# Nanobody substitutions against an Hpt domain-containing protein

The target is an Hpt domain-containing protein from Chitinophagaceae, possibly a single domain of the full protein. The site under study spans the ends of neighbouring helices and their adjoining loops. The binder is a 117-residue nanobody, numbered sequentially rather than by an antibody scheme. All structures and binding outcomes here are computed, and none is measured.

Target sequence: MKNLNTHTPPFIVAPARELYDLSMLEEMDDAEYLHEMLAILLREAPKDLKEMKEALLVGNIDLVCQKAHKLKSSAGIIQAEKLVTIVDDIEVMGKNGATFNQLLCFIDNAALEYSCIEKALKIHLPELK

Starting binder sequence: QVQLVESGGGLVQSGDSLRLSCTASGRSFSDLVLGWYRQAPGKRRELVADIFVNGKAGYADSVKGRFTISRDNTKDTVYLQMNSLKPEDTAVYYCNAIDVDTLEQYWGKGTQVTVSS

The predicted pose of the binder on its target:
Amino acid sequence: MKNLNTHTPPFIVAPARELYDLSMLEEMDDAEYLHEMLAILLREAPKDLKEMKEALLVGNIDLVCQKAHKLKSSAGIIQAEKLVTIVDDIEVMGKNGATFNQLLCFIDNAALEYSCIEKALKIHLPELK
Amino acid sequence: QVQLVESGGGLVQSGDSLRLSCTASGRSFSDLVLGWYRQAPGKRRELVADIFVNGKAGYADSVKGRFTISRDNTKDTVYLQMNSLKPEDTAVYYCNAIDVDTLEQYWGKGTQVTVSS
């Protein structure tokens, strides 16, 4: 399964890349552990994003970078590659003296990407609601 | 309501310096992120520099090392010191303020900077 899917050309199909990939957690073969890790992600990631933005607004760039680093680790567990890239860029920019406007833009993009991931997770794993 | 008024623009030669000022009326600068943007003819408005509420500054790559943004909250004024000016710096320069609580933005009317070769 299945070469048959290669016969269906995509029209307005979602991007080929996934928002996340749970294969690393699924290899643990422990449904309770998988759901616990996802529940932690769904609880902590919105807080990290909110705190990151609040830190930016008062100019606490060290805290922006700390929250970006934490979120990068969490996103990595579910292989959310686009989110990992965005938050890595935030951390790098914060260390290199980026403008307020640049950091705000990337933090908002991270929040948007996370929002997409959250919605997809809740659709595919409704018990997480 | 915040009103921003820029001053200090003018015609200068390549290599000259110029200092822009922007003053506010209607509220204190202390809870605002302040910035300078510019727009050359036929181009999009671009960020030049901004300065956080705590005084940390950020710069666009094209002006790093030549321009310095600073703020004086006691005078509700933000400055842009522009050194080693190039013809590419020719633009209308706009003062910008962002309220950190609401993210509302305020814009000045702009001041022309023209750098001749």
């Amino acid at each position: 399964m299945k070469n048959l899917n290669t016969h269906t050309p995509p029209f307005i199909v979602a991007p080929a890349r996934e928002l996340y990939d749970l294969s690393m957690l699924e290899e643990m073969d422990d449904a309770e552990y998988l759901h616990e890790m996802l529940a932690i992600l769904l609880r902590e990631a919105p807080k990290d994003l909110k705190e990151m933005k609040e830190a930016l607004l008062v100019g606490n760039i060290d805290l922006v970078c700390q929250k970006a680093h934490k979120l990068k680790s969490s996103a990595g567990i579910i292989q959310a590659e686009k989110l990992v890239t965005i938050v890595d860029d935030i951390e790098v920019m914060g260390k290199n003296g980026a403008t307020f406007n640049q950091l705000l833009c990337f933090i908002d993009n991270a929040a948007l990407e996370y929002s997409c991931i959250e919605k997809a997770l809740k659709i595919h794993l409704p018990e997480l609601k | 309501q915040v009103q921003l008024v820029e001053s200090g623009g003018g015609l200068v030669q390549s290599g000259d310096s110029l200092r822009l000022s922007c003053t506010a009326s209607g509220r204190s600068f202390s809870d605002l992120v302040l910035g300078w943007y510019r727009q050359a003819p036929g181009k999009r408005r671009e960020l030049v520099a901004d300065i956080f509420v705590n005084g940390k500054a950020g710069y666009a790559d094209s002006v790093k090392g030549r321009f310095t943004i600073s703020r004086d909250n006691t005078k509700d004024t933000v400055y842009l010191q522009m050194n080693s000016l190039k013809p590419e710096d020719t633009a209308v320069y706009y003062c910008n303020a962002i309220d950190v609580d609401t993210l509302e933005q305020y814009w000045g009317k702009g001041t022309q900077v023209t750098v001749s070769s």

Initially, binder Phe52 in CDR2 lies against target Leu56, Gly59, Ile61, Thr99 and Phe100. Nearby, binder Asp50 and Asn54 hydrogen-bond to the target backbone. Each variant is compared with the working design, the best so far, and its substitutions carry forward only where stated.

## N54S + V100M

With N54S + V100M, predicted affinity falls sharply. Binder Asn54 originally hydrogen-bonds to the backbone of target Gly59, while Val100 in CDR3 grazes target Leu57. The shorter serine may not reach that backbone, but the variant cannot be placed reliably enough to tell.

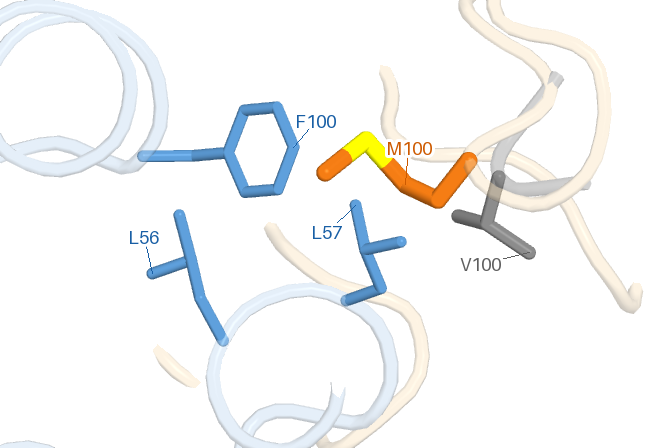
V100M overlaid on the earlier pose near target Leu56, Leu57 and Phe100, with the old side chain gray, the new one orange and target residues blue. Each close-up shows one of several predicted models, with close polar atoms joined by dashes; the text counts only contacts that most of the models share.

## F52Y + K56N

F52Y + K56N appears to impair modelled binding. The binder's central ring gains a hydroxyl, and Lys56, which rests on target Ile61, becomes shorter. No dependable pose emerges, although asparagine plausibly offers that isoleucine less nonpolar surface than the lysine stem does.

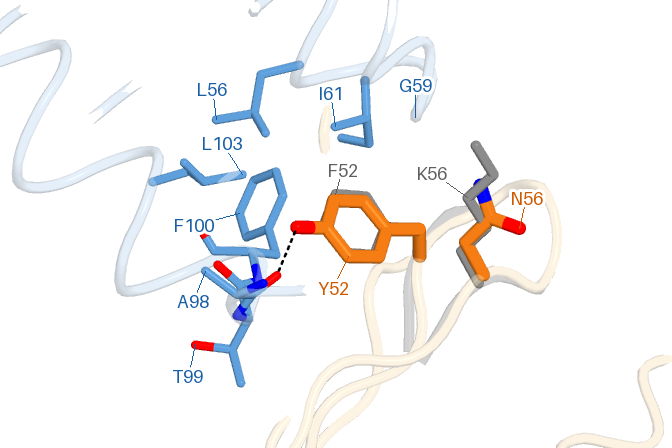
F52Y + K56N near target Leu56, Ile61 and Phe100.

## F52Y + Y59W

F52Y + Y59W registers no clear change in predicted affinity. Binder Tyr52 preserves the phenylalanine's contacts and adds hydrogen bonds to the backbone of target Ala98 and Phe100. Binder Trp59 brushes target Thr99, as the tyrosine does, and also Gly97. Tyrosine thus seems tolerable at 52, which points toward K56N in the preceding loss.

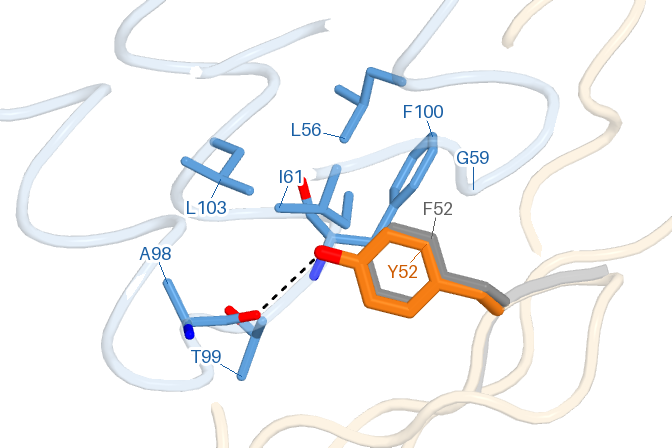
F52Y among target Leu56, Ala98, Thr99 and Phe100.

## N54S + K56F

Swapped into the working design, N54S + K56F severely impairs predicted binding, leaving the pose uncertain. Serine again replaces the binder amide that bonds to target Gly59, and a rigid ring replaces the flexible lysine beside target Ile61. Either could be responsible.

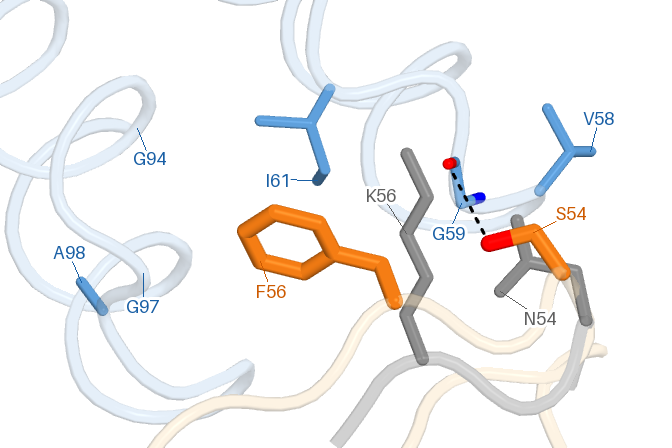
N54S + K56F near target Val58, Gly59 and Ile61.

## V33W + Y59L

Predicted affinity after V33W + Y59L is greatly reduced, and the binder's position is unresolved. Binder Val33 in CDR1 sits against target Phe100, where tryptophan may be too large. Binder Tyr59 has only a glancing contact with target Thr99 to lose.

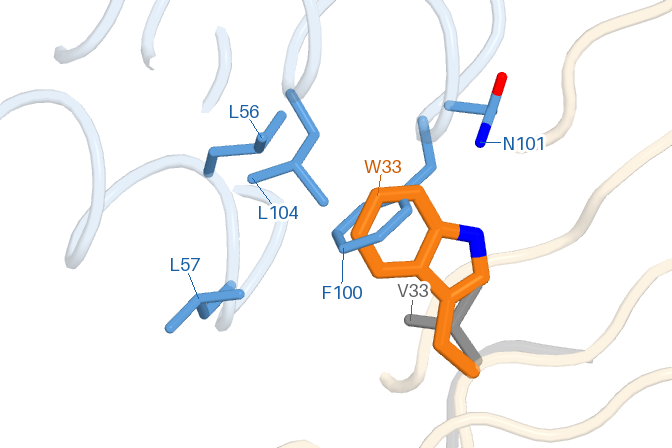
V33W overlaid on the earlier pose near target Phe100 and Asn101.

## V33T + D50K

The binder with V33T + D50K is expected to bind far less tightly than the working design, and it has no trustworthy pose. Binder Asp50 hydrogen-bonds to the backbone of target Phe100 and Asn101, and lysine cannot take over a carboxylate's role as acceptor. Threonine also brings a hydroxyl beside the target's Phe100 ring.

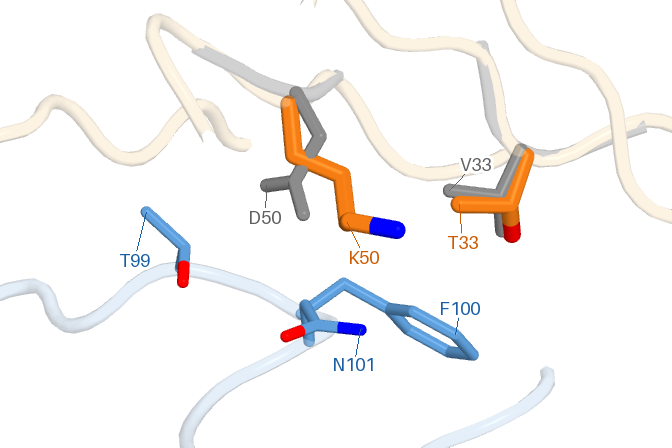
V33T + D50K overlaid on the earlier pose near target Thr99, Phe100 and Asn101.

## V33T + F52H

With V33T + F52H, computed affinity drops steeply and no convincing complex forms. Both binder positions originally contact target Phe100, and both become more polar. This probably suits the hydrophobic patch around target Leu56, Ile61 and Phe100 poorly.

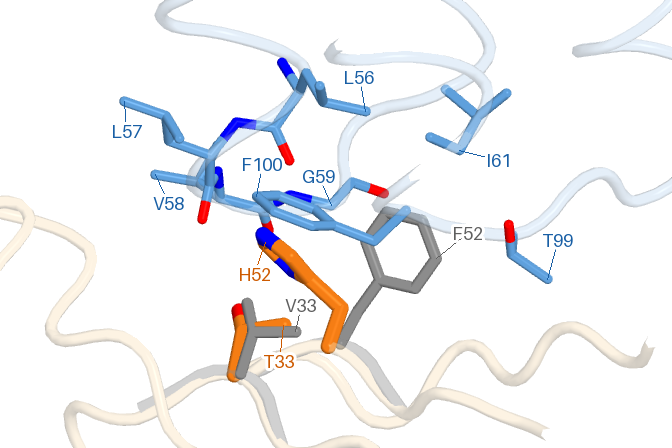
V33T + F52H overlaid on the earlier pose near target Leu56, Ile61 and Phe100.

## K56Y + A57T

K56Y + A57T appears to weaken predicted binding, and the pose is doubtful. Binder Ala57 has no lasting target contact, whereas Lys56 leans on target Ile61. A ring may fit badly there, although an effect of threonine on the binder's loop remains possible.

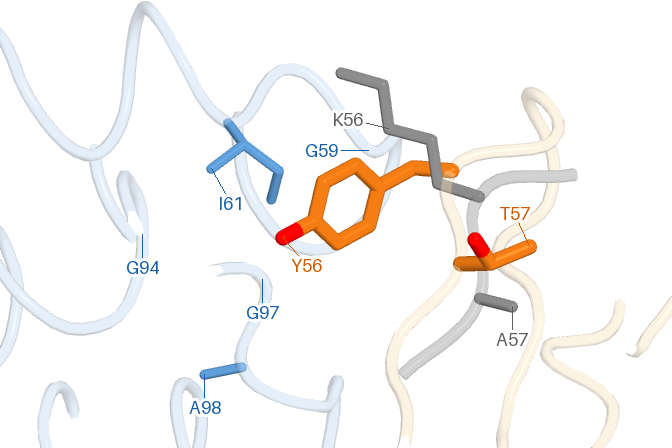
K56Y + A57T near target Gly59, Ile61 and Gly97.

## G58T + V100M

G58T + V100M registers a large loss in predicted affinity, without a reliable placement. Binder Gly58 skims target Gly97, Ala98 and Thr99, so a side chain may crowd that loop. Methionine beside target Leu57 features in another loss, but is never tested alone.

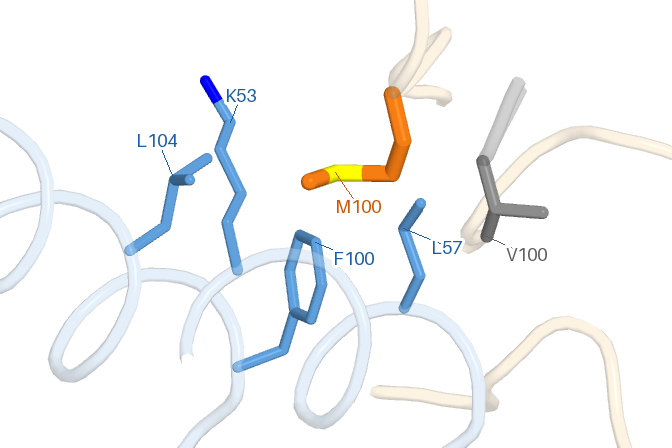
V100M near target Lys53, Leu57 and Phe100.

## S28D + I98V

Swapped into the working design, S28D + I98V boosts predicted binding. Binder position 28 in CDR1 makes no sustained target contact as either residue, and shortening Ile98 in CDR3 lightens its contact with target Phe100. The contacts do not explain the gain. Both substitutions are kept.

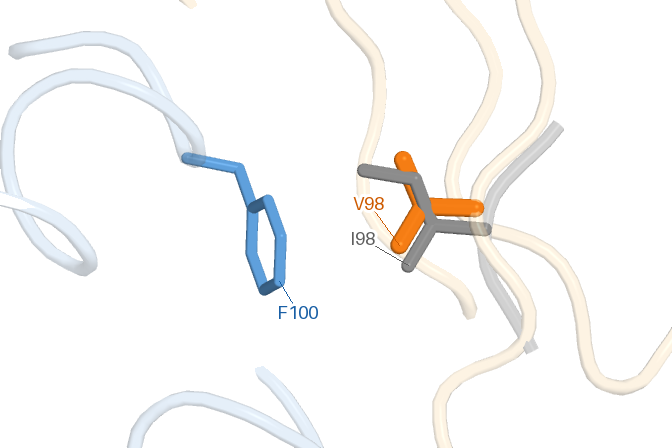
I98V beside target Phe100.

## K56L + Q105R

Predicted affinity after K56L + Q105R is greatly improved. Binder Leu56 keeps the contact with target Ile61, now through an uncharged, nonpolar side chain. In CDR3, Arg105 hydrogen-bonds to target Asn101, whereas the glutamine has no regular partner.

Elsewhere, binder Asp50 gains a hydrogen bond to target Asn101, and framework Lys64 gains one to the backbone of target Asn96. Better hydrophobic matching and a fuller polar network could both contribute. Both substitutions join the working design.

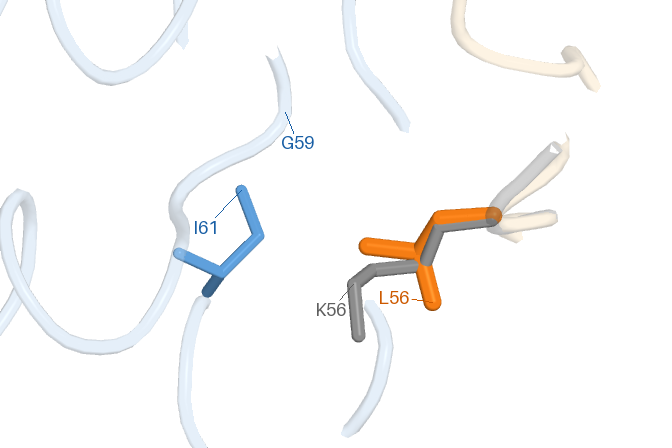
K56L beside target Gly59 and Ile61.

## N54Y + V98F

The binder with N54Y + V98F should bind much more weakly than the working design, and it is modelled in a different pose. Binder Asn54's backbone bonds to target Val58 and Gly59 give way to Tyr54 contacts with target Ile40 and Ile77 and a hydrogen bond to Ser74. Binder residue 98 leaves target Phe100 for Met24 and Gln79. The rings may be too bulky for the original site.

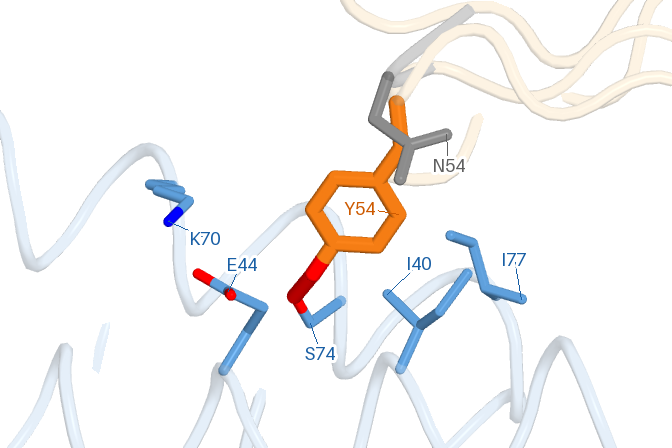
N54Y near target Ile40, Ser74 and Ile77, with the old binder overlaid on the new pose.

## V33Y + R105V

With V33Y + R105V, predicted affinity falls sharply and the pose becomes uncertain. Valine cannot reproduce binder Arg105's hydrogen bond to target Asn101. Tyrosine at binder position 33, like tryptophan, may also crowd target Phe100.

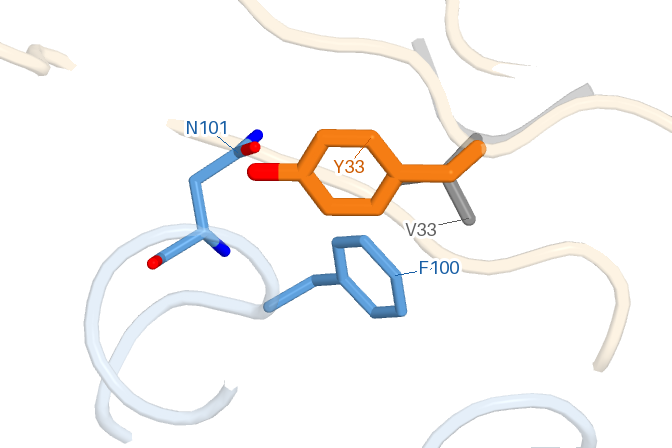
V33Y overlaid on the earlier pose near target Phe100 and Asn101.

## F52I + A57D

F52I + A57D appears to impair modelled binding severely. Binder Ile52 retains target Phe100 but loses Leu56, Gly59, Ile61 and Thr99, suggesting that a broad ring is needed to span the patch. Binder Asp57 also loses the alanine's faint contact with target Gly97.

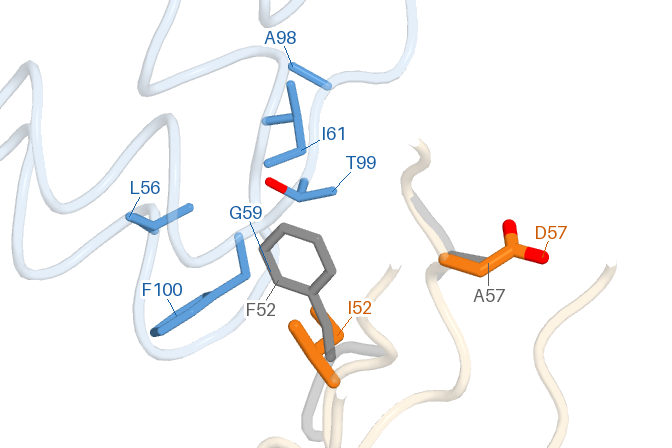
F52I + A57D near target Leu56, Ile61 and Phe100.

## G58Q + R105S

G58Q + R105S registers a steep decline in predicted affinity, with no dependable pose. Glutamine adds bulk where binder Gly58 passes target Gly97 to Thr99, and serine is probably too short to replace binder Arg105 at target Asn101.

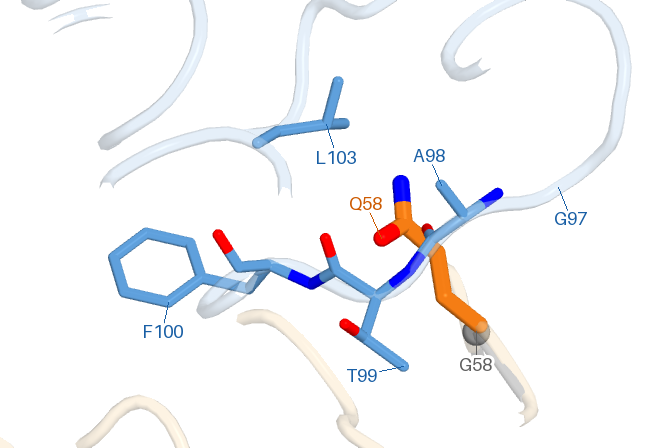
G58Q overlaid on the earlier pose near target Gly97, Ala98 and Thr99.

## D50G + L56Y

Swapped into the working design, D50G + L56Y greatly weakens predicted binding and leaves the complex unresolved. Glycine removes the binder carboxylate that engages target Phe100 and Asn101. Tyrosine again puts a ring beside target Ile61, in place of the binder's leucine.

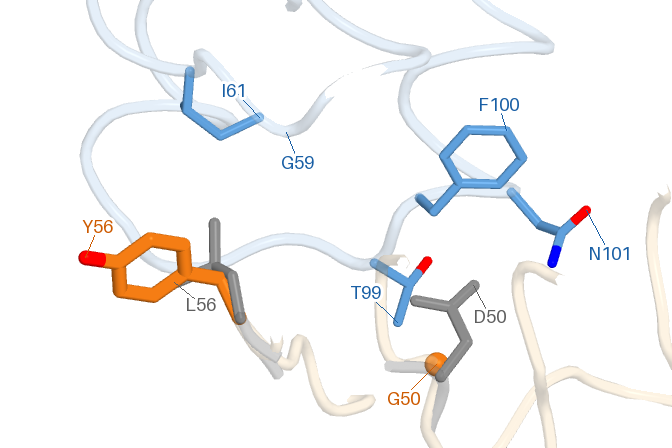
D50G + L56Y overlaid on the earlier pose near target Ile61, Phe100 and Asn101.

## L56I + G58D

Predicted affinity after L56I + G58D is greatly reduced, and the binder cannot be placed with confidence. Isoleucine preserves the nonpolar character facing target Ile61, though with different branching. Aspartate beside target Gly97 to Thr99 is the likelier cause, since every variant replacing binder Gly58 fares badly.

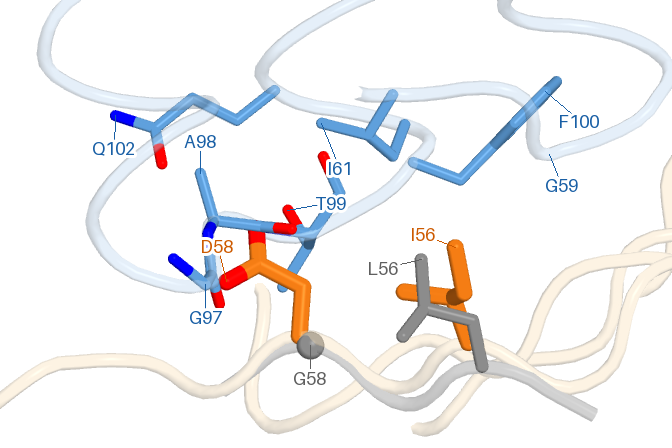
L56I + G58D overlaid on the earlier pose near target Ile61, Gly97 and Thr99.

## D50R + N54H

The binder with D50R + N54H is expected to bind far less tightly than the working design, and its pose changes. Binder Arg50 forms a salt bridge with target Glu27 and a hydrogen bond to the Met24 backbone, while binder His54 rests on target Lys70. These contacts apparently cannot compensate for the lost bonds to target Val58, Gly59, Phe100 and Asn101.

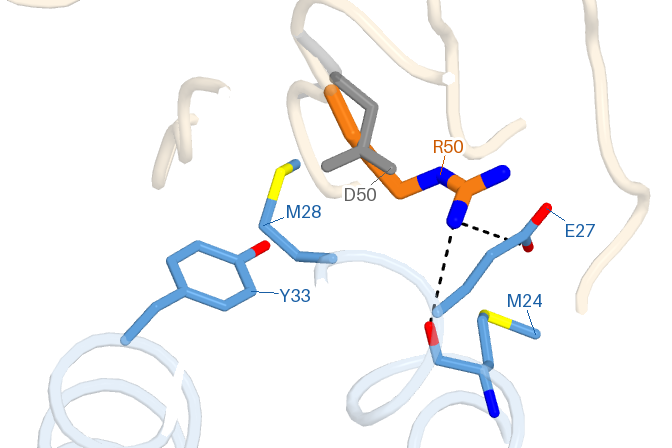
D50R near target Met24 and Glu27, with the old binder overlaid on the new pose.

## Final design

The best design carries S28D + K56L + I98V + Q105R. It is predicted to bind far better than the starting nanobody, and its modelled interface is moderately confident.

Final binder sequence: QVQLVESGGGLVQSGDSLRLSCTASGRDFSDLVLGWYRQAPGKRRELVADIFVNGLAGYADSVKGRFTISRDNTKDTVYLQMNSLKPEDTAVYYCNAVDVDTLERYWGKGTQVTVSS

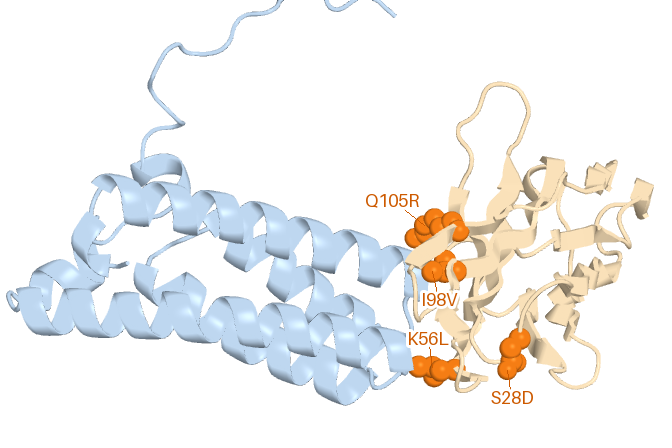
The final complex, with the target pale blue, the binder pale orange and side chains that differ from the start as orange spheres.

## What the target wants from a binder

The predictions favor nonpolar coverage of the patch formed by target Leu56, Ile61 and Phe100. Binder position 52 suits phenylalanine, with tyrosine apparently tolerated. Compact valines at binder positions 33 and 98 meet target Phe100, and leucine at 56 meets target Ile61.

Hydrogen bonds border this core. The favored binder has Asp50 for the target's Phe100 and Asn101 backbone, Asn54 for the Val58 and Gly59 backbone, and the long Arg105 to join Asp50 at target Asn101. Binder framework residues Tyr37, Leu47 and Lys64 add contacts but are never varied.

Because substitutions come in pairs, individual preferences remain inferences. The predictions argue against rings at binder positions 33, 54, 56 and 98, any side chain at 58, and more polar replacements for Val33. They also disfavor histidine or isoleucine at 52, methionine at 100, and giving up Asp50, Asn54 or Arg105.